The surface this minibinder covers on its target, a BRO family protein from Eubacteriales, spans helices, strands and loops, with many lysines and arginines alongside hydrophobic residues. All structures and binding outcomes here are computed, not measured.

Target sequence: MKYYTAEEAAKKLKVSTGHVYELVKRGQIKKKEGMGRSIRIPSTELGKVSTERNYFTYNAEKIEVINTHLGKVRKLKSDDLFVCVDIIKAIGIKDSYAIVKAIDKKYTRLLNRNEAKELGIFVNQCGILVITYNGLKEYSKRSMSPISWDKFLKELKVNYYEQVEFKEEKESNQLINMFEGHKVEMIQENGQVLFELYSTGMALGYIKTDTKNSVQGVPKIYERPFKSRIDKVLENADIEPFVHDVRKYLTEEQLYDFMLEAKTEKCKSFRKWVTNEVLPGIRKTGGYVDNSNKFVDNYFSNLSLETKQIIKQELENKNEELFIQKEKIDKQLTENIKVIKQIENTL

Starting binder: MDNFDKLSLFLQFIYNDDEFDDAFFAFFYLSLEYAKEYDDAQNDFGYNPEDGETDEEFKERLERIFQKYLPRFRKLLEKFEDEEIMEEFEELMS

Predicted structure:
């Protein structure tokens, strides 16, 4: 039986000498006993141990593995989110952040190390990028990878035809309203309107102006919420905002407390806008509906042209997706009927 | 929470801000350099039988590794000239 030094074993295993010491310490390979501090490894031990680390880990309760013709892709069960490192491996690129650079950030999320640990995903960096199906569709338009994106995307898509149950799905309750040229984001939850903290603060005058160079080096001026001052108002008013999907929201009561503390010039006009236009409009549109024309006349007539165009486009996009789903359902039903008839003809 | 977990939270913070895309990528690539040195130290710890490094001495070595990168992280953040991002970083690392 041949014995190897740690250095010789490292060469045979194609790892560092320090890694061989790690394998011995962990008990994955055994050394010859009685050699004092000298490491001598039997040749038979080198064949017993895999030195490849398994980085493809997941919690099966929270992650679904999708087998594609390009490889395995991890998907979060709770969301339509795919693990970007699996995507880059499948399409033959090295850097998952190349995807993020190529598309709008609204299609991606960065999971921190604690979130990744809860998903059972191995993390040897500061976080794990995940991407929506729609983000992958957008990236496919820019990708230079020599793959069939149509085939790959079809394999990744949740099969809506086979999962179509006419359950009441939670409708998007996200609303967008414009206050004096500022976008104010809202959601409706349990019959209560919640105001997104930072867009609301920005509408109230908590604005920070920044300059950023474009790709061509031309300065671009843009506005963003002054988060530290908005957070200071929360602290001073003793407000704990609700957290929903990593965003912070204020109830109507909390919004009034915020405005009392903030005391900006816009607080009075903003309060009147909320009470006279936003809340009545939302109640009419989200509640009892005997008169859809009244909804359009009362709610949209007070919105800016830009806001109306955004809402129109979002509804058109939703309808297009619904028509696509309906066509897929109709095609599946037709094929099933054909197969049933063929089976009946053989009985 | 260790320094790596704190850095992960900070990177997520700047990722969620559309105006800090360049800060995100600069920070991310520097964090990969730190992560490699951190991982190399963990793979090295306690593997030479003649090395008497204790758990506390190892924790001090990990801290020295982080302190090597900390000024470079700060220098990157100074380039963005944003007191909010710097305050968030310093609060998290304190």
């Amino acid at each position: 039986m041949k014995y190897y030094t740690a250095e010789e074993a490292a060469k045979k295993l194609k790892v560092s000498t320090g890694h061989v010491y790690e394998l011995v310490k962990r008990g994955q390979i055994k050394k010859k006993e009685g050699m004092g501090r000298s490491i001598r490894i039997p040749s038979t031990e080198l064949g017993k141990v895999s030195t490849e680390r398994n980085y493809f880990t997941y919690n099966a309760e929270k992650i679904e593995v999708i087998n594609t013709h390009l490889g395995k892709v991890r998907k979060l069960k709770s969301d339509d989110l795919f693990v970007c490192v699996d995507i880059i491996k499948a399409i033959g690129i090295k850097d998952s952040y190349a995807i993020v650079k190529a598309i709008d950030k609204k299609y991606t999320r960065l999971l921190n190390r604690n979130e990744a640990k809860e998903l059972g995903i191995f993390v040897n960096q500061c976080g794990i990028l995940v991407i929506t199906y729609n983000g992958l569709k957008e990236y496919s338009k820019r990708s230079m990878s020599p793959i069939s994106w149509d085939k790959f995307l079809k394999e990744l898509k949740v099969n809506y035809y086979e999962q179509v149950e006419f359950k009441e799905e939670k409708e998007s309750n996200q609303l967008i309203n414009m206050f004096e040229g500022h976008k104010v984001e809202m959601i409706q939850e349990n019959g209560q309107v919640l105001f997104e903290l930072y867009s609301t603060g920005m509408a109230l005058g908590y604005i920070k102006t920044d300059t950023k160079n474009s790709v061509q080096g031309v300065p671009k001026i843009y506005e963003r919420p002054f988060k530290s001052r908005i957070d200071k108002v929360l602290e001073n008013a003793d407000i704990e905002p609700f957290v929903h999907d990593v965003r912070k929201y204020l109830t109507e009561e909390q919004l009034y407390d915020f405005m009392l503390e903030a005391k900006t010039e816009k607080c009075k006009s903003f309060r009147k806008w909320v009470t006279n236009e936003v809340l009545p409009g939302i109640r009419k549109t989200g509640g009892y509906v005997d008169n859809s024309n009244k909804f359009v006349d009362n709610y949209f007539s007070n919105l800016s042209l830009e806001t109306k165009q955004i809402i129109k486009q979002e509804l058109e996009n939703k309808n297009e997706e619904l028509f696509i789903q309906k066509e897929k359902i109709d095609k599946q039903l037709t094929e099933n009927i054909k197969v049933i008839k063929q089976i009946e003809n053989t009985l | 929470m260790d320094n790596f977990d704190k850095l992960s939270l900070f990177l997520q913070f700047i990722y969620n801000d559309d105006e800090f895309d360049d800060a995100f990528f600069a920070f991310f690539y520097l964090s990969l350099e730190y992560a490699k040195e951190y991982d190399d130290a963990q793979n090295d710890f306690g593997y030479n039988p003649e090395d008497g490094e204790t758990d506390e001495e190892f924790k001090e070595r990990l801290e020295r590794i982080f302190q090597k990168y900390l000024p470079r992280f700060r220098k990157l953040l100074e380039k963005f000239e944003d007191e909010e991002i710097m305050e968030e970083f310093e609060e998290l690392m304190s």

Each trial makes one replacement in the baseline, the best binder so far.

Problem. If E84T is adopted, is it worth keeping for binding?

Solution. Not especially; predicted binding barely changes, and the baseline stays. In the binder's fourth helix, E84 forms a salt bridge with target R224, hydrogen-bonds to target S228 and rests against target K208 and F226. The shorter, neutral threonine only grazes R224, and the pose shifts. The glutamate's contacts appear dispensable.

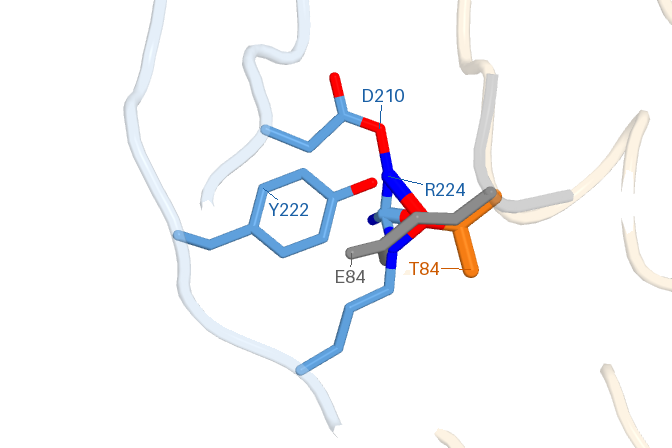
E84T is shown near target D210, Y222 and R224, with the old side chain gray, the new one orange and target residues blue. Only one of the repeated predictions is pictured each time, with dashes for its possible hydrogen bonds; the discussion ignores those that don't recur across predictions.

Problem. Should Y15F take priority when choosing binders to make?

Solution. No; predicted binding falls sharply, so tyrosine stays. From the binder's first helix, Y15 nestles among target V100, K105, T108, R109, L110 and L129, hydrogen-bonding to K105 through its backbone and to T108 through its side chain. The variant cannot be placed reliably on the target. Phenylalanine lacks only the hydroxyl, which suggests that the bond to T108 matters.

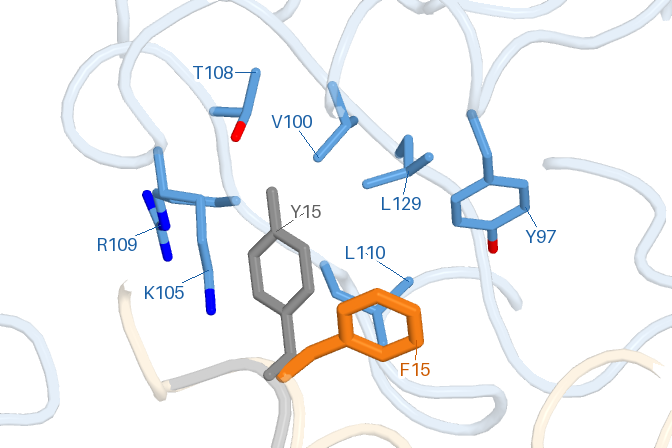
Y15F is overlaid on the earlier pose, among target Y97, V100, K105, T108, R109, L110 and L129.

Problem. Is the D22Y variant a stronger binder?

Solution. No, it is predicted to be far weaker and is set aside. D22, in the binder's second helix, has no consistent target contact, and the variant has no dependable pose. A small acid becomes a bulky aromatic, but the contacts do not explain the loss.

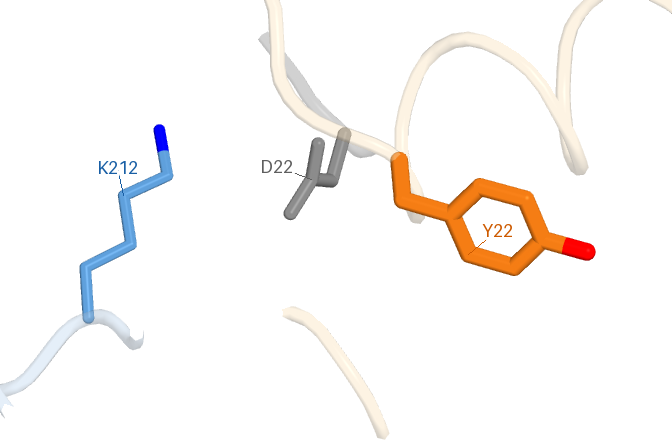
D22Y is overlaid on the earlier pose, with target K212.

Problem. Is binding preserved in the G46Y variant?

Solution. Preserved and improved, by prediction, so this becomes the baseline. G46, in the binder's second helix, makes no lasting contact. Tyrosine lies against target G18 and H19, and its backbone hydrogen-bonds to target S16. The pose shifts: binder D39 and Y47 gain hydrogen bonds to target Y55 and H19 respectively, while binder E84 loses one to target S228. The added surface may help, as may removing a flexible glycine from a helix.

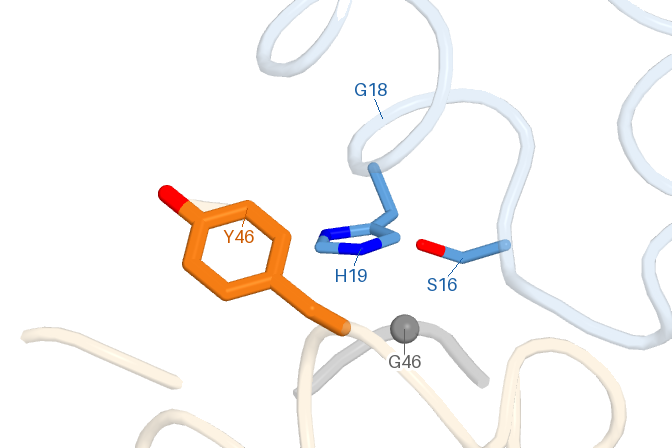
G46Y is shown with target S16, G18 and H19.

Problem. Before Y15V goes on the order sheet, does it hurt binding?

Solution. Yes, modelled binding suffers badly, and the baseline stands. No trustworthy pose emerges. Valine is hydrophobic, but probably too short to fill the tyrosine's place against target R109, L110 and L129, and its side chain cannot hydrogen-bond to target T108.

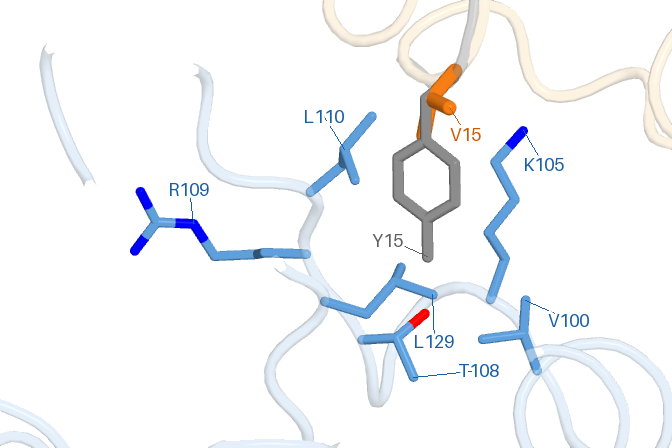
Y15V is overlaid on the earlier pose, among target V100, K105, T108, R109, L110 and L129.

Problem. Would E91R be worth keeping for binding purposes?

Solution. Not especially; computed binding hardly moves, and it is not kept. E91, in the binder's fourth helix, has no regular partner on the target, and arginine only brushes target E235. The opposite charges presumably meet too lightly to matter.

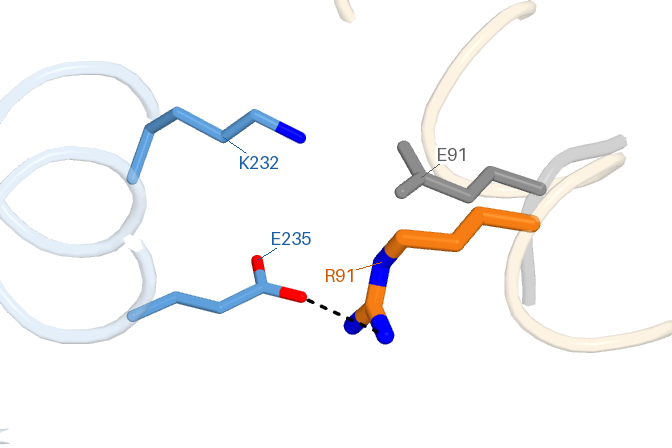
E91R is shown with target K232 and E235.

Problem. Does F28W deserve priority among the binders to make?

Solution. Yes; predicted binding rises, and it joins the baseline. In the binder's second helix, F28 lies against target Y97 and L129. Tryptophan keeps Y97 and trades L129 for target Q125, so its broader ring may cover this patch better. Hydrogen bonds gained elsewhere could also contribute, from the binder's N16 backbone to target K227 and from binder E84 to target S228.

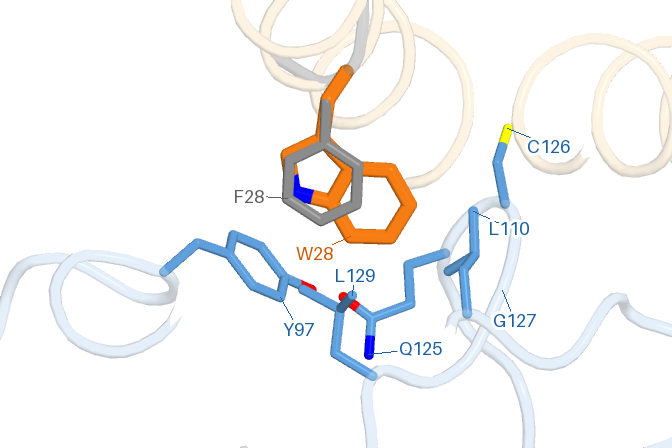
F28W is shown with target Y97, L110, Q125, C126, G127 and L129.

Problem. Does Y15N make a stronger binder?

Solution. No, it is expected to bind much more weakly, and tyrosine remains. The variant's placement is uncertain. Asparagine can hydrogen-bond, but likely lacks both the reach to target T108 and the surface to cover target V100, R109, L110 and L129. With phenylalanine and valine, this suggests that the position needs ring and hydroxyl together.

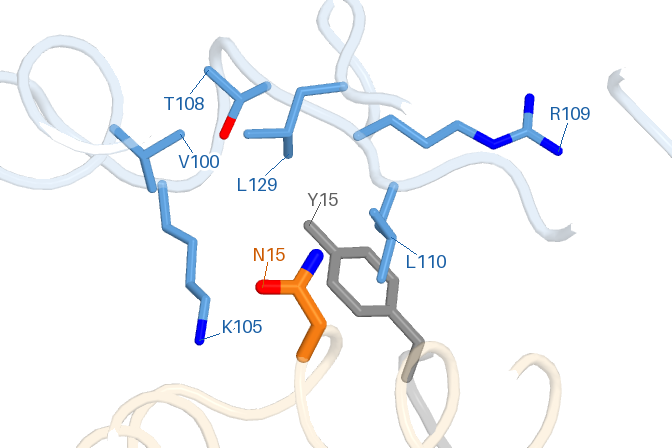
Y15N is shown with target V100, K105, T108, R109, L110 and L129.

Problem. Does the F4L variant preserve binding?

Solution. Yes, predicted binding is essentially preserved, and the baseline is unchanged. F4, in the binder's first helix, leans on target R113, Q125 and C126. Leucine retains only R113, the pose shifts, and binder W28 loses touch with target Q125. The ring's extra contacts seem to add little.

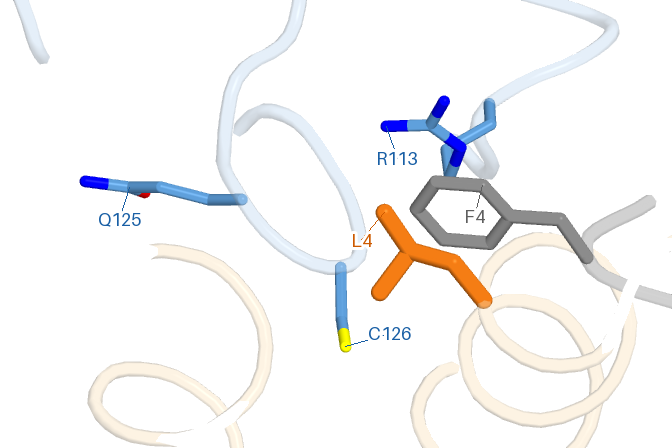
F4L is shown with target R113, Q125 and C126.

Problem. Before F24W is ordered, does it harm binding?

Solution. Yes, predicted binding suffers, so phenylalanine stays. In the binder's second helix, F24 sits against target L110. Tryptophan also reaches target Y97 and L129, while binder E84 loses a hydrogen bond to target S228. The added contacts do not explain the decline, though the larger ring may fit awkwardly.

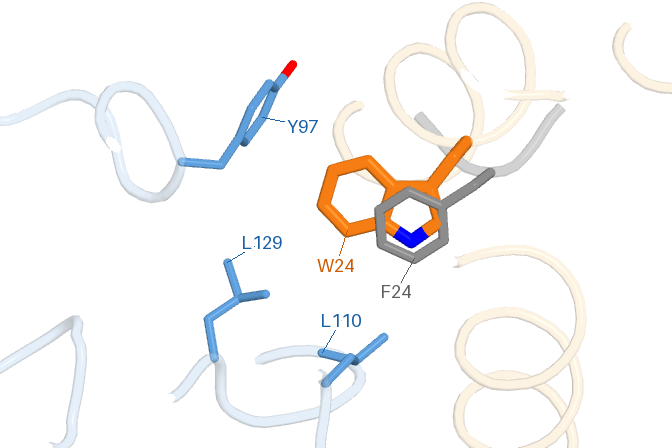
F24W is shown with target Y97, L110 and L129.

Problem. If F25E is adopted, is it worth keeping?

Solution. Yes, predicted binding improves greatly, making this the baseline. F25, in the binder's second helix, rests on target K101. Glutamate keeps that contact, adds a salt bridge to the same lysine and touches target Y97. Elsewhere, binder S8 gains contact with target N112 and loses a hydrogen bond to the backbone of target C126. Charge pairing is the likely benefit, since glutamate complements the lysine's positive tip.

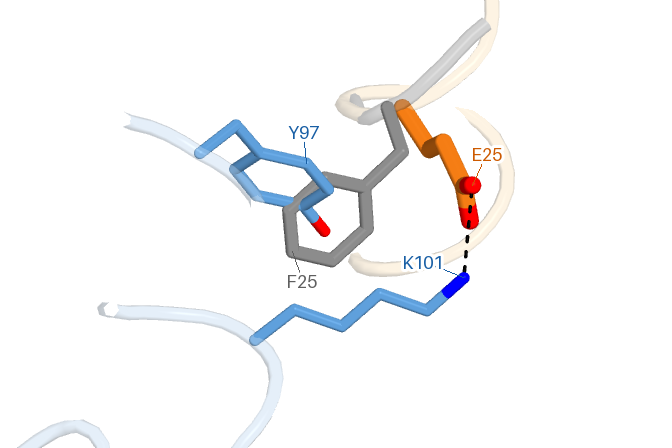
F25E is shown with target Y97 and K101.

Problem. On this baseline, should F4L be prioritized?

Solution. There is no particular reason; modelled binding is about the same, and F4 stays. Leucine now touches target R113 and C126, giving up only target Q125. Binder D17 gains contact with target K227, binder Y47 hydrogen-bonds to the backbone of target R53, and binder E91 approaches the like-charged target E235. Again, a smaller hydrophobic side chain seems sufficient.

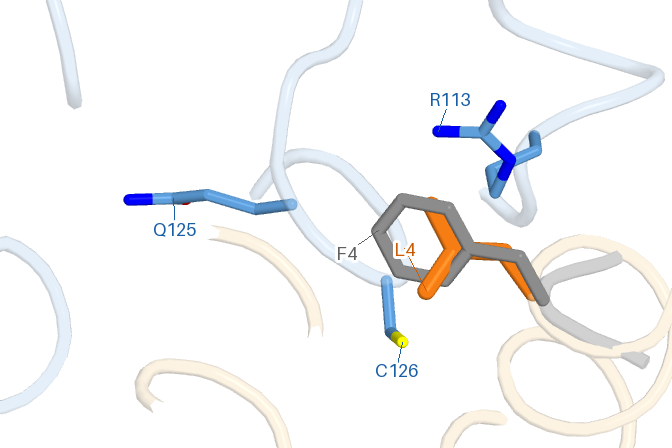
F4L is shown in the new pose beside target R113, Q125 and C126.

Problem. Is the D51S variant a stronger binder?

Solution. No, it is predicted to bind about as well and is not carried forward. D51, in a binder loop, has no settled contact; serine skims target S16, T17 and G18. The backbones of binder F45 and N48 gain hydrogen bonds to target S16, while binder D55 nears the similarly negative target E22. These effects may be small or may cancel.

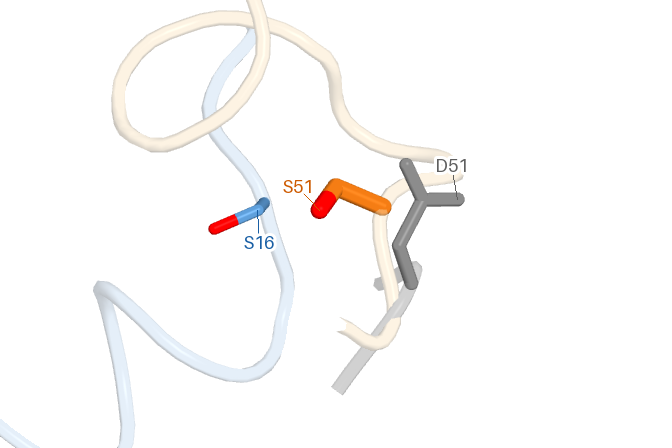
D51S is shown with target S16.

The best design overall carries F25E+F28W+G46Y. It is predicted to bind far better than the start, with a confidently modelled interface.

Final binder: MDNFDKLSLFLQFIYNDDEFDDAFEAFWYLSLEYAKEYDDAQNDFYYNPEDGETDEEFKERLERIFQKYLPRFRKLLEKFEDEEIMEEFEELMS

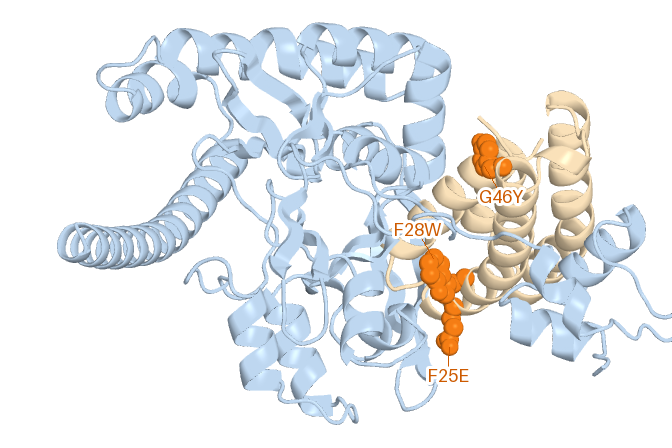
The whole complex shows the target in pale blue and the binder in pale orange, with F25E+F28W+G46Y as orange spheres.

Against this target, the predictions favor tyrosine at binder position 15, with its ring against target L110 and L129 and its hydroxyl bonded to target T108. Along the binder's second helix, they favor phenylalanine at 24 and tryptophan at 28 beside target Y97 and L110, and glutamate at 25 facing target K101. Tyrosine is preferred to glycine at 46, although its contacts do not persist in the final model.

Binder Q12 supplies hydrogen bonds, and binder D5, D21 and D39 pair with positive target residues, but no trial tests them. Binder positions 4, 51, 84 and 91 tolerate the replacements tried. The predictions argue against replacing the binder's Y15, and against tyrosine at 22 or tryptophan at 24: added bulk helps only at particular sites.